Antibody Fv variants against the MATH domain of At3g44790

The target was the MATH domain of the Arabidopsis thaliana MATH domain and coiled-coil domain-containing protein At3g44790.

Target sequence: YEKFTWVIKNFSSLQSKYINSDKFVIGGCKWFLKGYQNANYLSLFLMVATSKTLPCGWRRYTRFRLTVVNQLSDELSQQRETETWFDQNVVLSGNRHMISLTKLNAKKGGFLVNNEVKIVVEV

Starting Fv, numbered sequentially along each chain: VH: QITLKESGPTLVKPTQTLTLTCTFSGFSPSNEYVLDSWIRQPPGKALEWLALIDDDGDKDNNPSLKSRLTVTKDTSKNQVVLTMTNMDPVDTATYYCARWEFITLKGYWGQGTLVTVSS VL: DIQMTQSPSSLSTSVGDRVTITCRASQGINNYLAWYQQKPGKAPKLLIYEANNLQSGVASRFSGSGSGTDFTFTISSLQPEDVATYFCQQYYSSTSTFGQGTKLEIK

Co-folded model of the target and the binder:
Amino acid sequence: YEKFTWVIKNFSSLQSKYINSDKFVIGGCKWFLKGYQNANYLSLFLMVATSKTLPCGWRRYTRFRLTVVNQLSDELSQQRETETWFDQNVVLSGNRHMISLTKLNAKKGGFLVNNEVKIVVEV
Amino acid sequence: QITLKESGPTLVKPTQTLTLTCTFSGFSPSNEYVLDSWIRQPPGKALEWLALIDDDGDKDNNPSLKSRLTVTKDTSKNQVVLTMTNMDPVDTATYYCARWEFITLKGYWGQGTLVTVSS
Amino acid sequence: DIQMTQSPSSLSTSVGDRVTITCRASQGINNYLAWYQQKPGKAPKLLIYEANNLQSGVASRFSGSGSGTDFTFTISSLQPEDVATYFCQQYYSSTSTFGQGTKLEIK
């Protein structure tokens, strides 16, 4: 298997509802993670990095797993598995309700530690 | 593809409340993972963002107009509604609704509706 | 409130010319910037999102670049149908704001 770890630093200081990870390569394809937060939830998505680098008619069936890591106890991590046909028109897939912000921000809850949130994607 | 259409009154008197409805039609991969916005453009002037509402019902209003604006969403009718109180002639503008789709990375705008505020 | 300063306010040039329009944000907005085209009497049309990503169905002569505070919109070779007003939008903060626009005309 292949995985990428994303550490979101200074999480409580973010002013944007949107955050993106660095790009990474898994399975010969270039990806990044996109986060979105509203008042209630953090959403997490796997996104194909730029369709400009993909051949016309490119498609990829991808099964992937997103994890919001509980940094105090790994068995408490929030994990969701998703599968999608990615193509030039469907470049993003994931979980709109990945974890509630109440749970994410809970004092000593293990998800937000040293103002950092840790995300893992496994493809 | 989706189509957006603004509907509501085209003439409003000062102090009245404006209610505009944006109706979505056509094919969409999901009504989830969307952001819906209201924007206005006074004649000959810049666009001004008014409000947004996402698919969870989370809202943001332009703070300079916050007490005057209410945005609501009815997914069963495929509608987003803007209410703006205490209209004034300076609020005369073309009002647009717009949608951003996270899944397809596509943005759509309605054709807009001109609302004139005068006696 | 994040102010978007757009330059120039108007531009007149010839078919085939390269067109450059700039937007400057009053604070850092990362890459959360969009570019729009608006023809007279029509709704705005999204051309570019996240500073440099071309919207589906938009001609490849349009491009965007920049991050942070300074952004550039380019038409590589001006066509007659590109006569319009162009403007930027920041959506970094919860209160989105637009530039004042650049009116593009052909000589």

All structures and binding outcomes here were predicted by a computer model, not measured.

The first candidate carried I103R and T104S in VH CDR3, and was less likely to bind, by the model. VH Ile103 had lightly brushed the target loop from Asn89 to Leu92, and VH Thr104 had grazed target Asn89. Arginine may have suited that largely nonpolar stretch poorly, but there was no reliable pose to check this against. The starting design remained the incumbent.

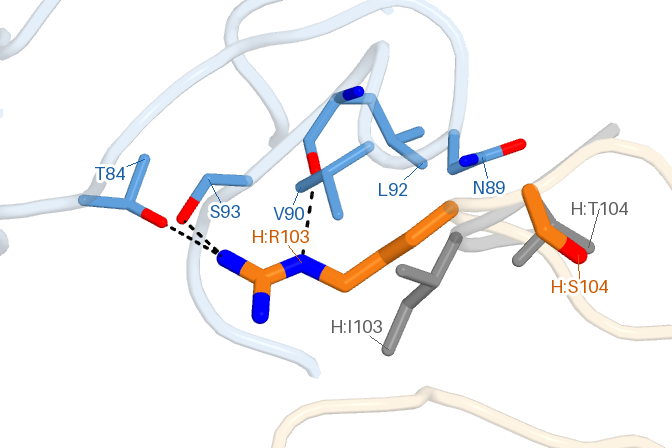
VH I103R and T104S near target Asn89, Val90 and Leu92, with old side chains gray, new ones orange and target residues blue. These views use one predicted model apiece and draw its polar contacts as dashes; the text counts only contacts that most of the models share.

Pairing I103R with Y33P in VH CDR1 was predicted to destabilize the complex. VH Tyr33 had rested against target Phe45 and Arg96. Proline has no aromatic face and constrains the backbone, which may have mattered, but the candidate could not be placed with confidence.

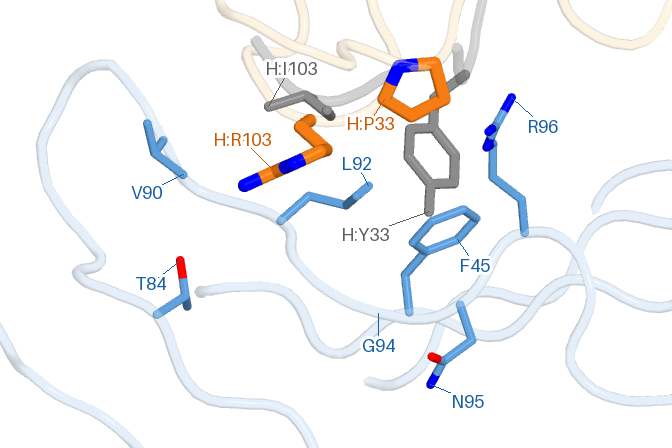
VH I103R and Y33P with target Phe45, Val90, Leu92 and Arg96.

D56Q in VH CDR2, together with VH I103V, left predicted binding about the same. VH Asp56 had formed a salt bridge with target Arg96 and hydrogen bonds with Asn38 and His97, whereas glutamine simply lay against Arg96 and His97. VH Val103 met target Val90 and made a main-chain hydrogen bond with Val91. Gains may have offset losses, and the incumbent stayed.

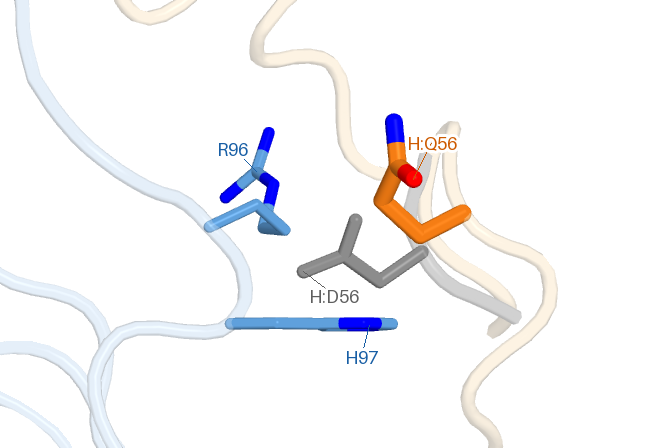
VH D56Q beside target Arg96 and His97, with the old binder overlaid on the new pose.

With VH Y33E and I103L, the modelled interface deteriorated. Glutamate might seem a natural partner for target Arg96, but it also put a charge where a ring had met target Phe45. Leucine kept VH position 103 nonpolar. Without a dependable pose, loss of the ring was only a plausible cause.

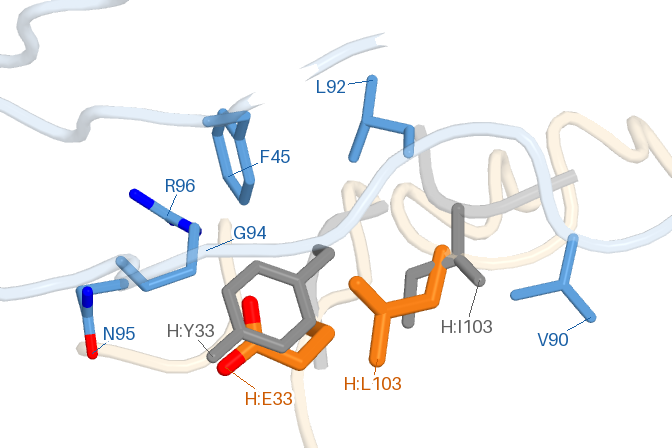
VH Y33E and I103L with target Phe45, Val90, Leu92 and Arg96.

A candidate with a replacement in each CDR1, VH L35F and VL Y32N, was probably less likely to bind, by the model. VH Leu35 had skimmed target Tyr18 and Tyr36, while VL Tyr32 had leaned on target Tyr18 and hydrogen-bonded to the backbone of Tyr18 and Ile19. Phenylalanine may have crowded the target tyrosines, though its placement was uncertain.

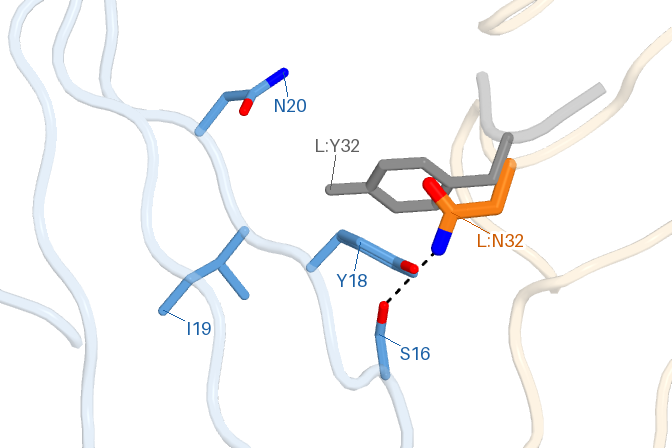
VL Y32N with target Ser16, Tyr18, Ile19 and Asn20.

Combining VL Y32N with VH Y33F was predicted to stabilize the complex. VH Phe33 kept the packing against target Phe45 and Arg96 without a hydroxyl, which can be costly to bury. VL Asn32 traded the tyrosine's contacts for a hydrogen bond to target Ser16, while VL Asn52 and Tyr92 lost backbone hydrogen bonds. These contacts did not clearly explain the gain. Both replacements passed into the new incumbent.

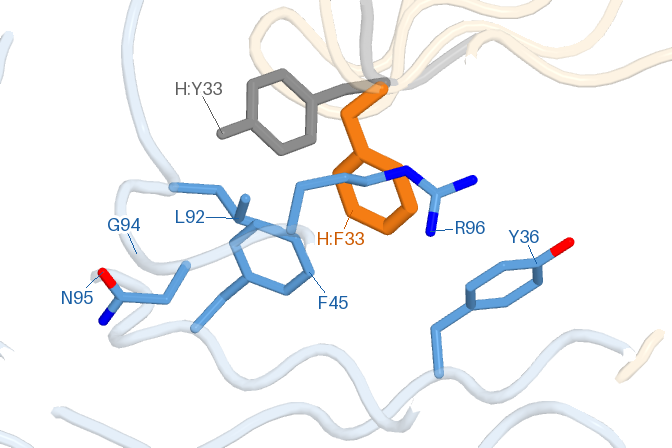
VH Y33F among target Tyr36, Phe45, Leu92 and Arg96.

VH D54S and L105V came next, and the modelled interface deteriorated sharply. In CDR2, VH Asp54 had hydrogen-bonded to target Asn38 and paired with Arg96; in CDR3, VH Leu105 had lain against target Met47 and Val91. Serine removed a charge and valine shortened the reach. Either could have been responsible, and no trustworthy pose emerged.

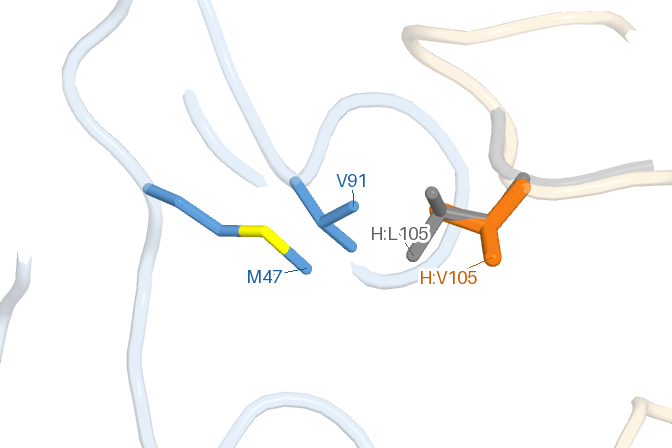
VH L105V with target Met47 and Val91.

The candidate bearing VH D54Q and, in CDR2, VL N53D was less likely to bind, by the model. VH Gln54 hydrogen-bonded to target Tyr18, Tyr36 and Arg96, but gave up the aspartate's salt bridge and its bond to Asn38. VL Asp53 turned a glancing contact with target Lys52 into a salt bridge. The new bonds apparently did not repay the losses, which included VH Asp56's hold on target His97.

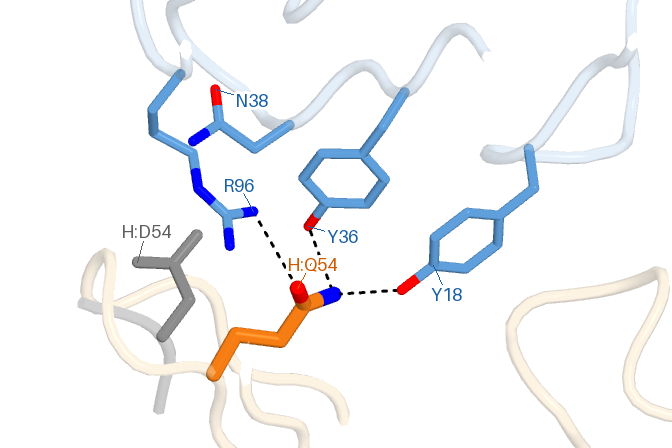
VH D54Q with target Tyr18, Tyr36, Asn38 and Arg96.

F102L and K106R in VH CDR3 made little difference to the prediction. VH Phe102 had packed against target Tyr18 and Tyr36, whereas leucine only grazed target Leu92. VH Arg106 hydrogen-bonded to target Asn89, which lysine had scarcely reached, and VH Ile103 and Thr104 gained packing on the same loop. This may have balanced the lost aromatic contacts. Neither replacement was kept.

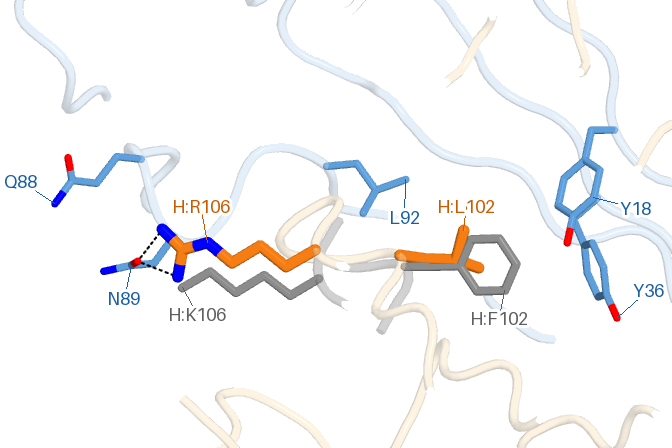
VH F102L and K106R with target Tyr18, Tyr36, Asn89 and Leu92.

VH F33R with I103Q was predicted to destabilize the complex severely. VH Phe33 had contacted target Phe45 and Arg96, and the main chain of VH Ile103 had bonded to that of target Val91. A positive charge facing Arg96 and a polar group beside a nonpolar loop both looked unfavorable, although the new pose was too uncertain to confirm either.

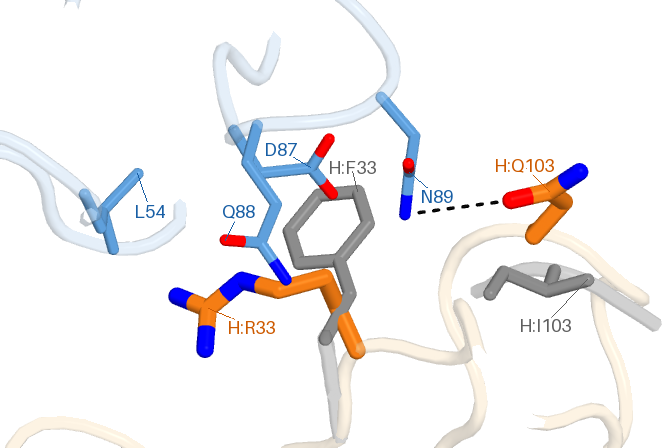
VH F33R and I103Q with target Leu54, Asp87, Gln88 and Asn89, the old binder overlaid on the new pose.

With VH L105Q and the reversion VL N32Y, the modelled interface improved greatly, giving a new incumbent. VL Tyr32 gave up asparagine's bond to target Ser16, but again covered Tyr18 and bonded to the backbone from Tyr18 to Asn20. VH Gln105 met target Met47 and Val91 as leucine had, its amide perhaps better suited to a partly exposed site. VH Lys106 gained a hydrogen bond to target Asn89, although VH Asp54 and Asp56 lost their salt bridges to target Arg96. The credit could not be divided between the replacements.

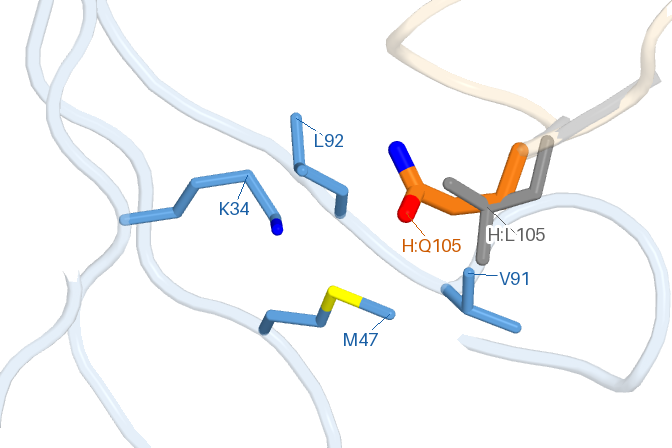
VH L105Q with target Lys34, Met47, Val91 and Leu92.

Y49Q in the VL framework and S93M in VL CDR3 made the Fv slightly more likely to bind, by the model, and both were carried forward. VL Tyr49 had brushed target Met47 and Lys52, and glutamine made no lasting contact. VL Met93, like serine, only grazed target Gln15. The benefit may have been indirect: VH Phe33 regained packing on target Phe45, and VH Asp54 and Asp56 recovered their salt bridges.

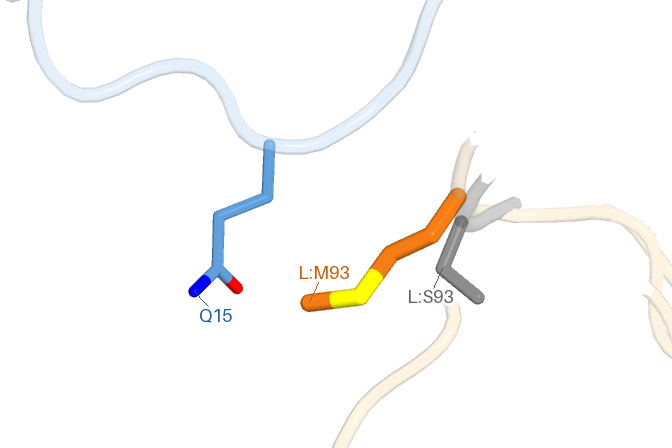
VL S93M beside target Gln15.

The modelled interface deteriorated with VH T104Q and Q105M. The partners stayed the same: target Asn89 for position 104, and Met47 and Val91 for position 105. Elsewhere, VH Phe33 shifted from target Phe45 to Tyr36, VH Asp54 lost its salt bridge and VH Ile103 left target Val90. Extra bulk at 104 or loss of the amide at 105 may have altered how the Fv sat.

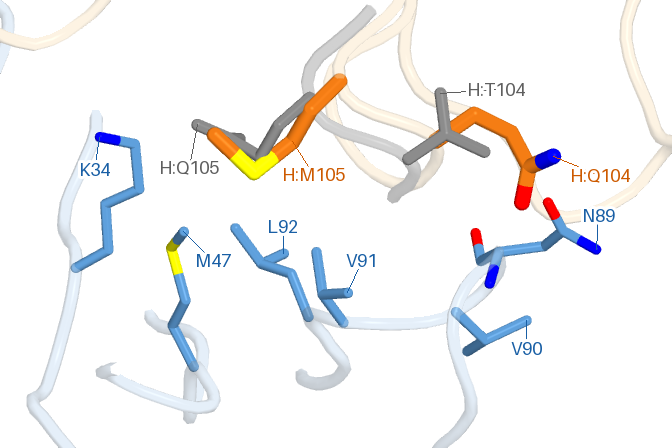
VH Q105M and T104Q with target Lys34, Met47, Asn89 and Val91.

VH Q105L with VL Q55E, in CDR2, was predicted to destabilize the complex greatly. Leucine still touched target Met47 and Val91, and VL residue 55 had no persistent target contact in either form. However, VH Ile103 lost its packing on target Val90 and its main-chain bond to Val91, and VH Asp54 lost its salt bridge. This fitted a preference for glutamine at VH 105, though the added VL charge could have contributed.

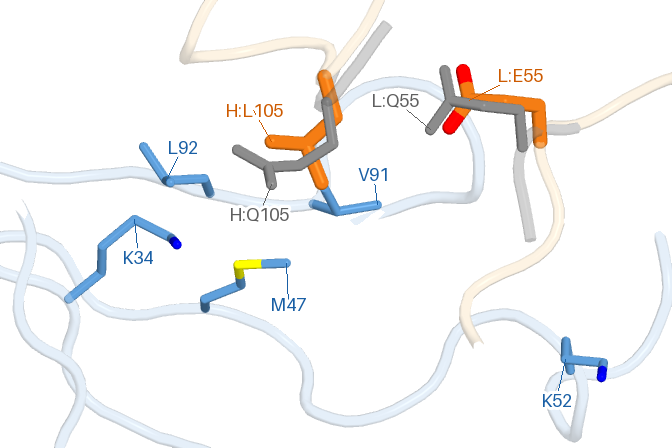
VH Q105L and VL Q55E with target Lys34, Met47, Lys52 and Val91.

A candidate with VH F33Y and T104S was far less likely to bind, by the model. It added a hydroxyl to the ring that had met target Phe45 and Arg96, and removed a methyl group from the threonine that had met target Asn89. No reliable pose was available to explain why such small changes cost so much.

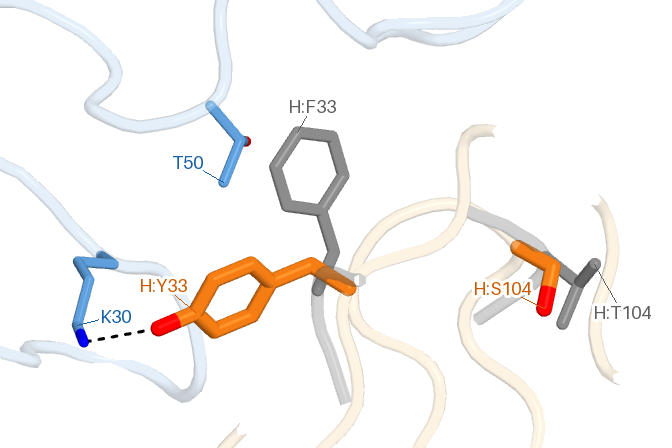
VH F33Y and T104S with target Lys30 and Thr50, the old binder overlaid on the new pose.

The best design overall carried VH Y33F and L105Q with VL Y49Q and S93M. Its interface was modelled with confidence, and it was predicted to be far more likely to bind than the start.

Final sequence: VH: QITLKESGPTLVKPTQTLTLTCTFSGFSPSNEFVLDSWIRQPPGKALEWLALIDDDGDKDNNPSLKSRLTVTKDTSKNQVVLTMTNMDPVDTATYYCARWEFITQKGYWGQGTLVTVSS VL: DIQMTQSPSSLSTSVGDRVTITCRASQGINNYLAWYQQKPGKAPKLLIQEANNLQSGVASRFSGSGSGTDFTFTISSLQPEDVATYFCQQYYMSTSTFGQGTKLEIK

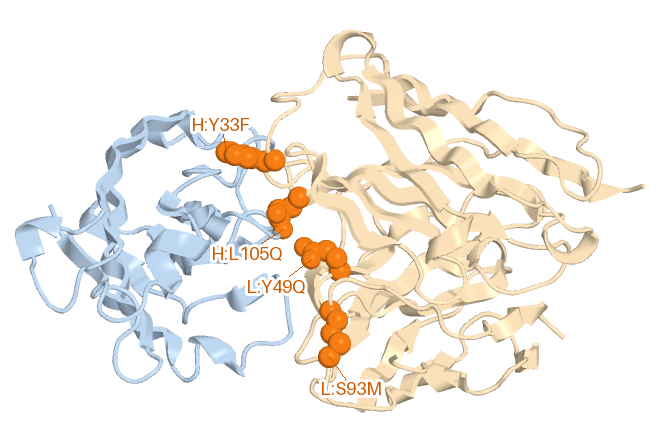
The whole final complex, with the target pale blue, the binder pale orange and side chains that differ from the start as orange spheres.

The predictions favored an acidic VH CDR2, with Asp54, Asp55 and Asp56 around target Arg96, and VH Asp58 and Asp60 facing target Lys17. VL Glu50 likewise paired with target Lys34. Aromatic rings supplied much of the packing: VH Phe33 on target Phe45 and Arg96, VH Phe102 on target Tyr18 and Tyr36, and VL Tyr32 and Tyr91 on target Tyr18. Along the target loop from Asn89 to Leu92, the favored VH CDR3 offered a beta-branched nonpolar residue at 103 with main-chain hydrogen bonds, threonine at 104, and glutamine at 105, which also reached target Met47.

Because replacements came in pairs, each single-position preference remained an inference. VH Asp56 and Phe102 could be exchanged when other contacts grew. The predictions argued against candidates that replaced VH Phe33, removed the charge of VH Asp54, put arginine or glutamine at VH 103, changed VH Thr104, or traded VH Gln105 for a nonpolar side chain.